Interviewer: The target is an antibiotic biosynthesis monooxygenase from Propionibacteriales: MFVQVVRGVVADPAATFARLDDWLERLAPGAAGWLGTTAGVTADGELVSFVRFASAADARRSSDRVEQGLWWAGSVLLFTGDVVFDNYDDVELVGDGGADGAGTVEVLLGRTRRGRSAQELGARLAALTADPATGAIGGLLGHHDDGQFTHALWFCRSVSARAEPVLDPRSLRAGRLVGVDVRVLRLQSLWFGSPERAGRPA

The starting nanobody, numbered sequentially like the target, is: EVQLVESGGGLVQAGGSLRLFCAASGFTLSNDYMAWLRQAPGKRREWVALINKYGNTEYADSVKDRFTISRDNAKNTVSLQMNSLKPEDTAIYFCARIDSGRKVLWGQGTQVTVSS

In silico complex, binder last:
Amino acid sequence: MFVQVVRGVVADPAATFARLDDWLERLAPGAAGWLGTTAGVTADGELVSFVRFASAADARRSSDRVEQGLWWAGSVLLFTGDVVFDNYDDVELVGDGGADGAGTVEVLLGRTRRGRSAQELGARLAALTADPATGAIGGLLGHHDDGQFTHALWFCRSVSARAEPVLDPRSLRAGRLVGVDVRVLRLQSLWFGSPERAGRPA
Amino acid sequence: EVQLVESGGGLVQAGGSLRLFCAASGFTLSNDYMAWLRQAPGKRREWVALINKYGNTEYADSVKDRFTISRDNAKNTVSLQMNSLKPEDTAIYFCARIDSGRKVLWGQGTQVTVSS
């Protein structure tokens, strides 16, 4: 599975979600290998989008479509600064992950310290949600050989917003598992799309 | 260093023509989705013209039939031919690489001023 993570500050979250609705209606039917998209916006206006494809080749074919390029050109203008892409070929799913039930998303991103593995990171992150009361319903972990990673957890709507994130980087830094530049983001305005939601052929 | 540099801007009378150039350095633009955008004083940036790696083009309605985007892979440049210029075309024009899946690159911009 391939995941493209797109991040950038947007001035108008509602306009951004309207662009994603347009993509879901018009472009998703032709996006072969697309498995779903989870997106959200932080309180500070940073969009984070997780676009899932069956393979990197499927993602490339989607990117090469003329209509995809036009859609992206119009969407780029919604960002007030840089747009960052983090692409992952090595992705582990968390739980049986239906993002559709999520009320919040937490994202941890950064770089593992040299000599630490993706499996070690995954095990440590799984321990953070060992208590079922956390309400984690799914997620993903993308990891590069150079230690760059992105981890996302979906939390069910029935869980109240927490003062502190479940993905707390302080314990991971203290264990020397991740670098000092690790960030946590909390997404509270969410958007979901899947091939099932793009509708059925007539 | 990867960068885009625009040139060819200037002052021109309404009804006149101008050709903008965008030179890429540090990468080969033949496989890239390239765009011209513009920002008029006090307005948001808007896209003007697009060209994909296959040579397919699209234009904003406000410039359609007056502007032509083209790519010269041998010179590693993208150009924008602007004909029948109007005062409302006055803006800073930016070249950009806008491929999805990679960081968006912006040029520094070139000023076009159309006098009535």

Designer: The structures and outcomes we discuss are computed predictions, unconfirmed by measurement.

Interviewer: The first mutant combines Tyr33Leu, Gly101Asn and Val104Phe. The binder's Tyr33 rests against the target's Gly69, Gly101 hydrogen-bonds through its backbone to Asn87, and Val104 touches Val76. Would these mutations make the binder better?

Designer: Probably not; it looks worse. No reliable binding arrangement emerges, and the three effects can't be separated. The starting design remains the parent.

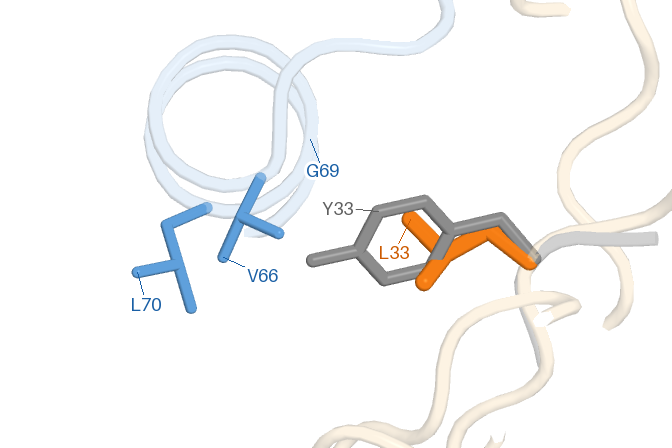
Tyr33Leu overlaid on the parent's pose near target Val66, Gly69 and Leu70, with the old side chain gray, the new one orange and target residues blue. In every panel, a dashed line is a polar contact in that particular model; the text counts only contacts that most of the models share.

Interviewer: Take Gly101Ala alone, where the backbone bonds to target Asn87. Is it beneficial, detrimental or neutral?

Designer: Detrimental, by prediction, with no dependable pose. The methyl group may crowd the site or restrict the CDR3 loop while offering no polar interaction in return. We keep the parent.

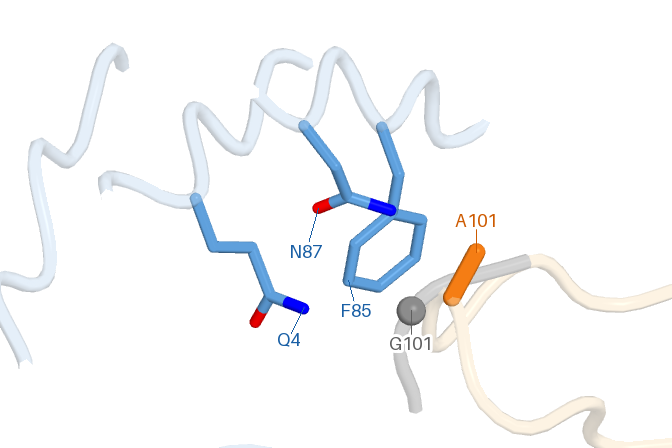
Gly101Ala overlaid on the parent's pose near target Gln4, Phe85 and Asn87.

Interviewer: Consider Tyr33His, Glu58Lys and Ser100Thr. The old residues touch the target's Gly69, Leu70 and Trp72, respectively. Does binding improve or worsen?

Designer: It is predicted to improve, and this becomes the parent. His33 hydrogen-bonds to the backbone of target Ser63 and lies against Asp64, while Lys58 meets Val66. Thr100 keeps Trp72, bonds to Gln68 and uses its backbone to bond to Ser63. The added polar bonds plausibly outweigh losses such as binder Lys103's salt bridge to Asp82, though no single mutation can take the credit.

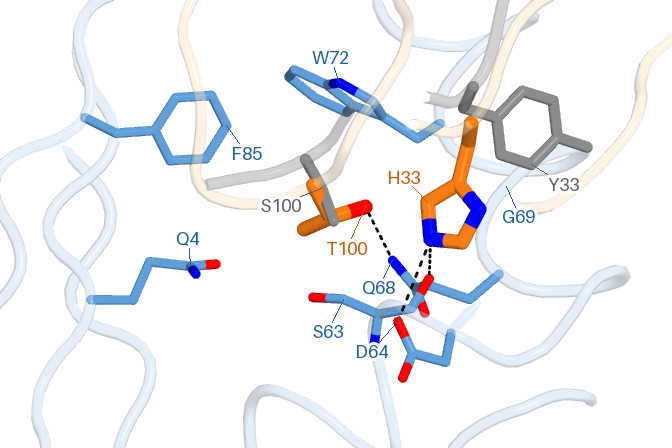
Tyr33His and Ser100Thr with target Ser63, Asp64, Gln68 and Trp72.

Interviewer: Now His33Val, Thr100Glu and Gly101Thr. His33 holds target Ser63 and Asp64, Thr100 engages Ser63, Gln68 and Trp72, and Gly101 bonds to Asn87. Would you expect the hold to loosen?

Designer: Yes, the predicted hold loosens greatly, and the mutant has no trustworthy placement. Valine cannot make histidine's side-chain hydrogen bond, and glutamate may be too long for threonine's site, but any of the three could be responsible. The parent stays.

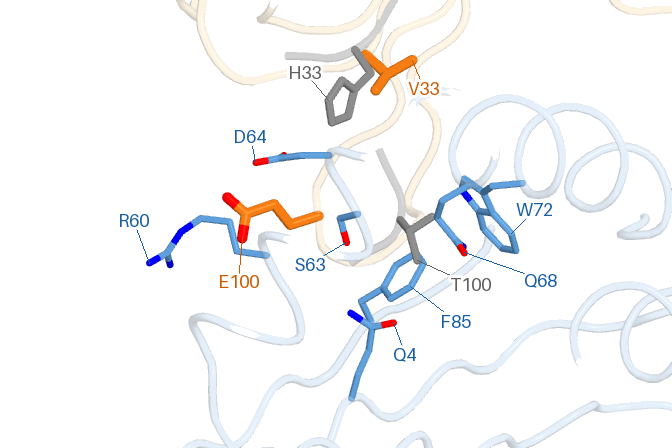
His33Val and Thr100Glu overlaid on the parent's pose near target Ser63, Asp64, Gln68 and Trp72.

Interviewer: With Lys53His, Lys58Leu and Thr100Lys, does the binder retain less affinity? Lys53 forms a salt bridge with target Asp64, Lys58 touches Val66, and Thr100 contacts Ser63, Gln68 and Trp72.

Designer: Yes, far less is predicted, so we drop it. Its pose is unresolved. Histidine, being shorter and mostly uncharged, would probably lose the salt bridge, and lysine at 100 may bring a charge into aromatic surroundings.

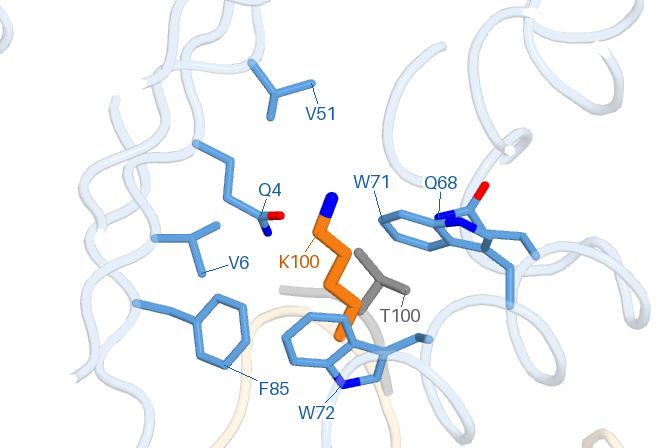
Thr100Lys with target Gln4, Gln68, Trp71, Trp72 and Phe85.

Interviewer: Suppose the parent acquires Thr57Ile, at a CDR2 position with no lasting target contact. Which way would binding move?

Designer: Probably nowhere; the prediction stays about flat. Isoleucine doesn't engage the target either, which likely explains it. Elsewhere, binder Leu50 picks up Leu70 and Val104 picks up Trp72, without evident benefit. Threonine stays.

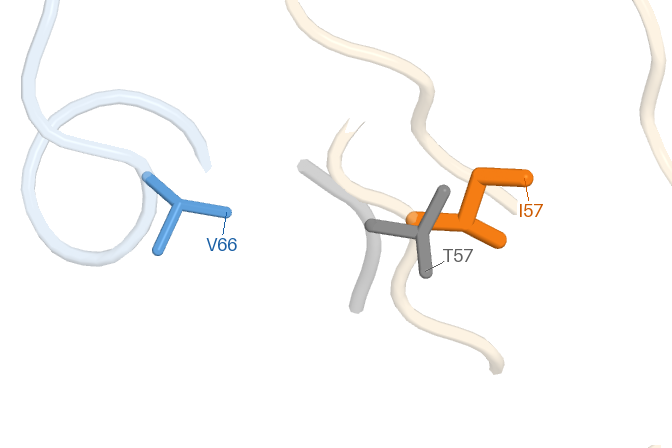
Thr57Ile with target Val66.

Interviewer: Would Leu50Arg, Tyr54Phe and Gly101Phe make a better binder? Leu50 sits against target Gly69, Tyr54 touches and hydrogen-bonds to Asp64, and Gly101 bonds to Asn87.

Designer: Probably not; it looks far worse and doesn't settle convincingly on the target. Arginine puts a long, charged group at a close nonpolar contact, position 54 loses its hydroxyl, and position 101 gains a bulky ring. Any of these might hurt, and none is kept.

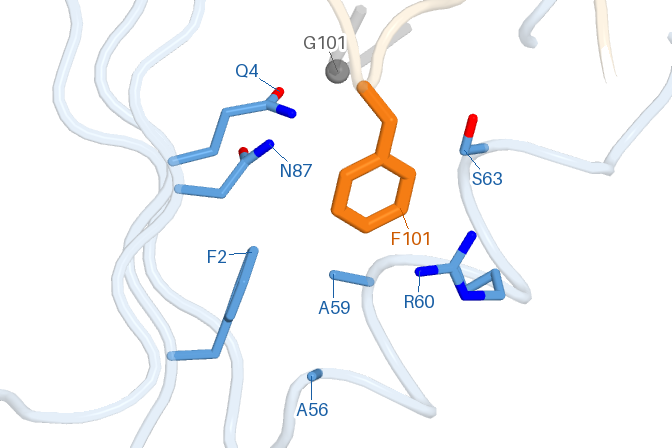
Gly101Phe with target Phe2, Gln4, Arg60 and Asn87.

Interviewer: The binder's Asn56 lies against target Val66. How would you label Asn56Asp?

Designer: Beneficial in the prediction, making this the new parent. Aspartate has nearly the same shape and touches the same valine, so the contacts don't explain the gain. The added negative charge might help the binder's own CDR2 loop, but that is speculation.

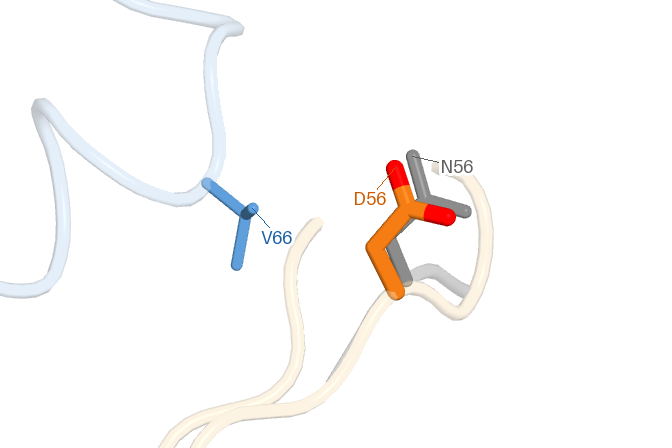
Asn56Asp with target Val66.

Interviewer: What about His33Lys, Tyr54Asp and Lys103Pro? In this parent, His33 rests on target Asp64, Tyr54 grazes it, and Lys103 brushes Asp82 and Phe85. Better binding or worse?

Designer: Much worse, as modelled, so the parent stands. Lys33 bonds to the backbone of target Ser63 and Arg65 and touches Gly69. Asp54 has no stable contact, Pro103 skims Val83 and Phe85, and binder Thr100 loses its bond to Gln68. Repulsion between Asp54 and the target's Asp64 is one possible cause. Evidently, new hydrogen bonds don't guarantee a gain.

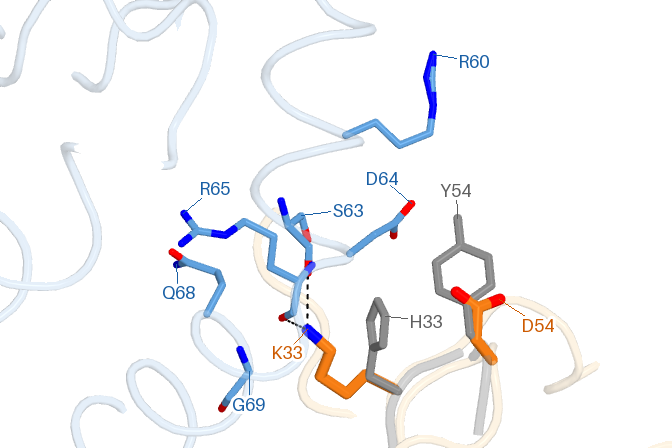
His33Lys and Tyr54Asp with target Ser63, Asp64, Arg65 and Gly69.

Interviewer: Take Gly101Asp, Arg102Tyr and Lys103Pro, all in CDR3. Gly101 bonds to target Asn87, Arg102 sits near the like-charged Arg60, and Lys103 only brushes Asp82 and Phe85. Does the hold loosen?

Designer: No, it is expected to tighten, and we carry all three forward. Asp101 forms a salt bridge with target Arg60 and hydrogen-bonds to Asn87. Tyr102 lightly touches Phe85, and Pro103 grazes Val83. The binder's Asp99 now pairs with Arg60 too, while Thr100 trades its Gln68 bond and its backbone bond to Ser63 for Gln4. Replacing repulsion with attraction around Arg60 is the likely reason, although the mutations aren't isolated. Position 101 can apparently accept a side chain when it has suitable partners.

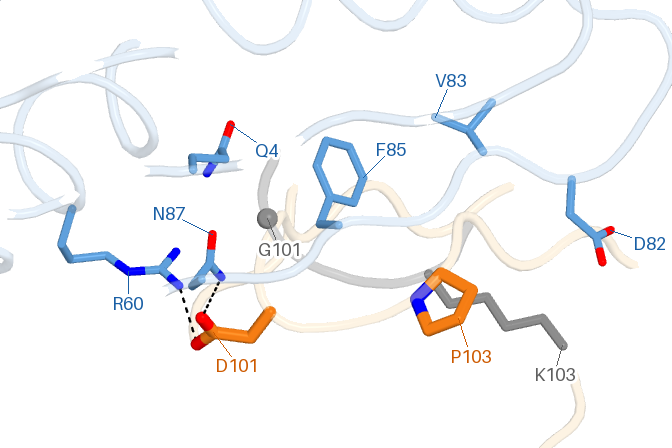
Gly101Asp and Lys103Pro with target Arg60, Val83, Phe85 and Asn87.

Interviewer: The binder's Val104 nestles against target Val76 and Val83, with a backbone-to-backbone hydrogen bond to Val83. Does Val104Leu retain less affinity than the parent?

Designer: Yes, much less in the prediction. Leucine keeps all those contacts, so they don't account for the drop. Valine branches close to the backbone and favors an extended conformation, which may suit this pairing better. We keep valine.

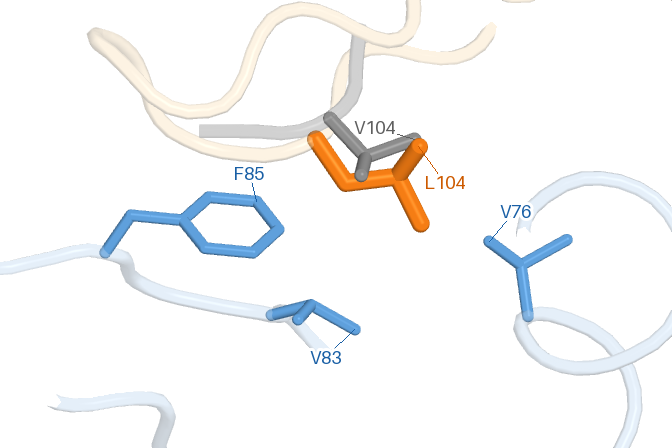
Val104Leu with target Val76, Val83 and Phe85.

Interviewer: If the parent acquires Asp99Lys, where aspartate pairs with target Arg60, which direction does binding move?

Designer: Sharply downward, most likely. The salt bridge disappears, and Lys99 makes a backbone bond to target Trp72 instead. Neighboring Thr100 shifts onto Trp72, losing Gln4 and Phe85. The charge reversal probably repels Arg60 and displaces the loop. Asp99 stays.

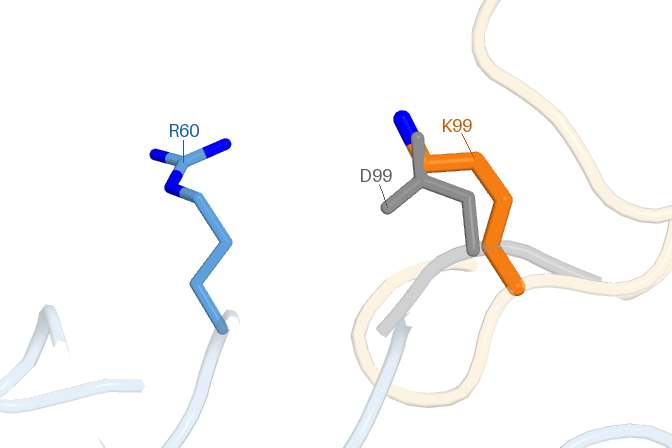
Asp99Lys with target Arg60.

Interviewer: Would His33Ser, Pro103Ile and Val104Leu improve the binder? His33 bonds to the target's Ser63 backbone and touches Asp64 and Gly69, Pro103 grazes Val83, and Val104 holds Val76 and Val83.

Designer: Probably not; it looks far worse, with no credible pose. Val104Leu is unfavorable by itself and could be enough. Serine may also be too short to replace histidine. The parent is unchanged.

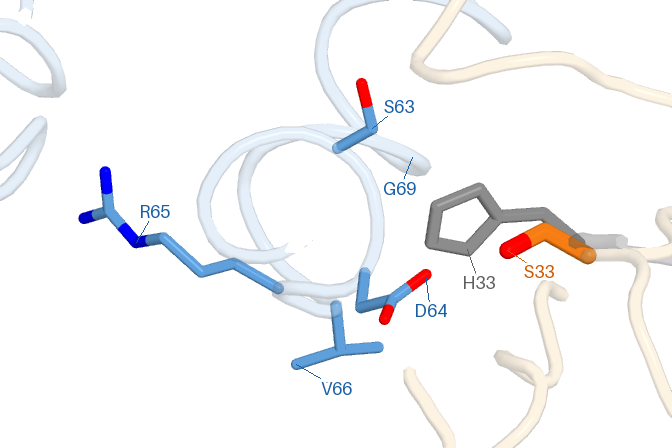
His33Ser overlaid on the parent's pose near target Ser63, Asp64 and Gly69.

Interviewer: Choose a label for Lys53Tyr. The lysine lies against target Asp64 and forms a salt bridge with it.

Designer: Detrimental, according to the prediction. Tyrosine finds no consistent partner, and binder Asn52 loses its contact with Val66. A neutral ring presumably cannot replace a flexible, positive side chain beside this aspartate, so lysine stays.

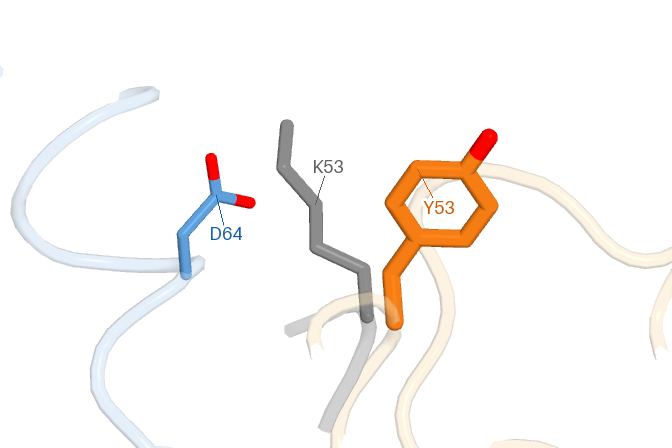
Lys53Tyr with target Asp64.

Interviewer: Does Lys58Arg improve or worsen binding? The lysine touches target Val66 and Leu70.

Designer: Neither; it looks about neutral in the model. Arginine preserves both contacts and adds a salt bridge to target Glu67, while binder Trp47 gains Ala73. An exposed salt bridge may barely repay the cost of shedding water and immobilizing a long side chain. We keep Lys58.

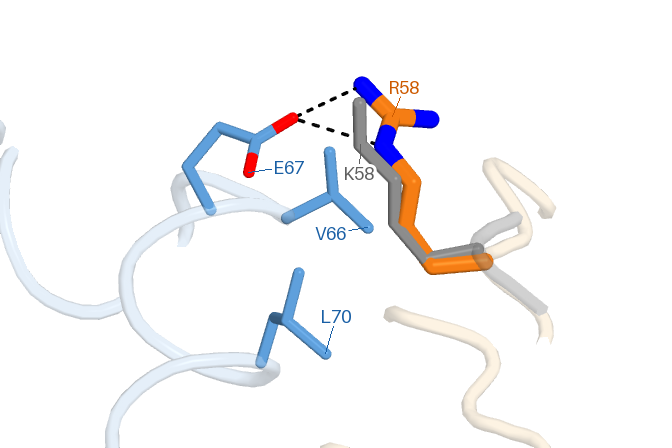
Lys58Arg with target Val66, Glu67 and Leu70.

Interviewer: Consider Asp56Arg, Thr100Tyr and Tyr102Arg. Asp56 touches target Val66, and Tyr102 skims Phe85. Thr100 bonds to Gln4, Ser63 and, through its backbone, Asn87, and also rests on Phe85. Would the hold loosen?

Designer: Yes, the predicted loss is large, and the mutant's position is uncertain. Tyrosine may not fit threonine's site, Arg102 could restore repulsion with target Arg60, and Arg56 reverses a charge that seems helpful. Their shares are unknown, and we adopt none.

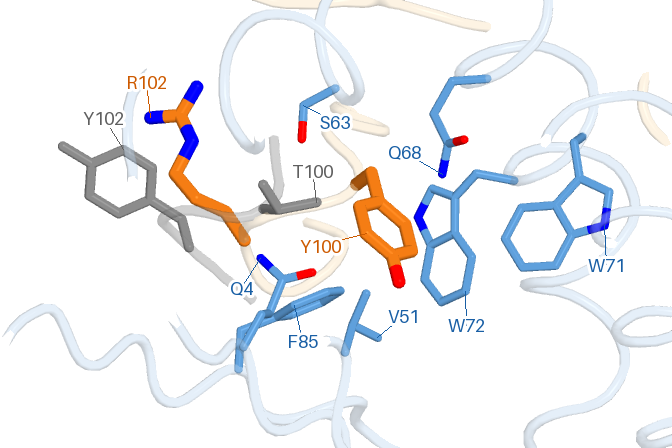
Thr100Tyr and Tyr102Arg with target Gln4, Ser63, Trp72 and Phe85.

Interviewer: Does a mutant with Lys53Arg, Asp99Tyr and Asp101Asn retain less affinity? Lys53 pairs with target Asp64, both aspartates pair with Arg60, and Asp101 also bonds to Asn87.

Designer: Yes, its computed affinity is far lower, so the parent remains. Arg53 only grazes target Asp64, Tyr99 lies against Ser63 and bonds to Asp64, and Asn101 bonds to Gln4. Binder Thr100 loses Gln4, and His33 loses Gly69. The new hydrogen bonds probably cannot make up for the lost salt bridges.

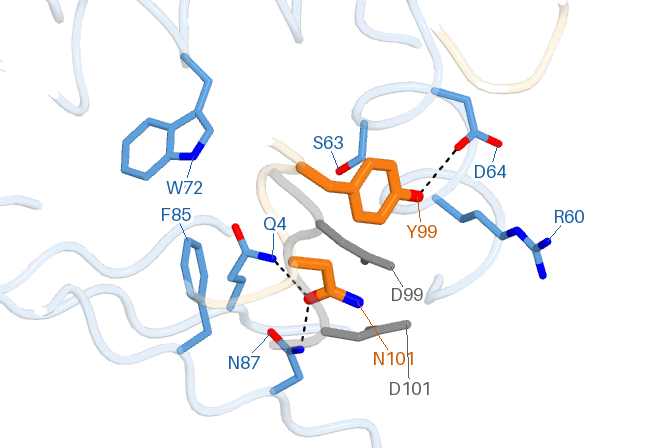
Asp99Tyr and Asp101Asn with target Gln4, Arg60, Ser63 and Asp64.

Interviewer: Which design comes out best overall?

Designer: The one carrying Tyr33His, Asn56Asp, Glu58Lys, Ser100Thr, Gly101Asp, Arg102Tyr and Lys103Pro. It is predicted to be far better than the start, with a confidently modelled interface: EVQLVESGGGLVQAGGSLRLFCAASGFTLSNDHMAWLRQAPGKRREWVALINKYGDTKYADSVKDRFTISRDNAKNTVSLQMNSLKPEDTAIYFCARIDTDYPVLWGQGTQVTVSS

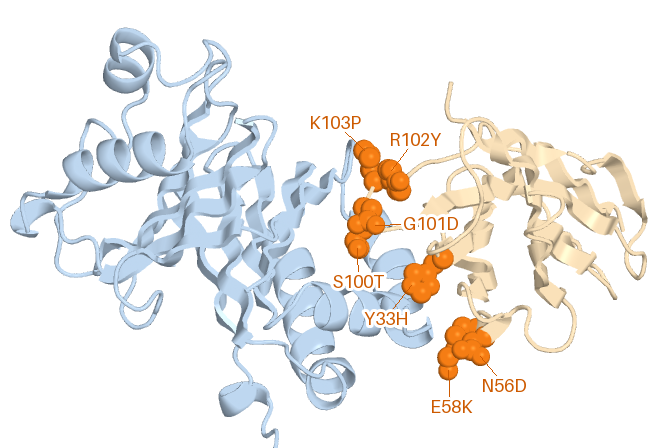
The final complex, with the target pale blue, the binder pale orange and side chains that differ from the start as orange spheres.

Interviewer: What does this target want from a binder?

Designer: The predictions favor complementary charges at two sites on the target: the binder's Asp99 and Asp101 facing Arg60, and its Lys53 facing Asp64. They favor compact polar residues nearby, with His33 bonding to the Ser63 backbone and Thr100 engaging Gln4, Ser63 and Asn87, though those two are only ever changed alongside other positions.

The target's nonpolar surface takes hydrophobic partners: Leu37 and the stem of Arg45 on Leu77, Trp47 on Leu70, Leu50 on Gly69, Ile98 on Trp72 and Ala73, and Trp106 on Val76. At binder position 104, against Val76 and Val83, valine is strongly preferred to leucine. Beside target Val66, the predictions favor aspartate over asparagine at 56 and accept lysine or arginine at 58.

They argue against positive charge near target Arg60, giving up the Asp64 salt bridge, and enlarging Val104. Long or bulky residues at binder position 100 also look risky, although that evidence comes only from combined mutations.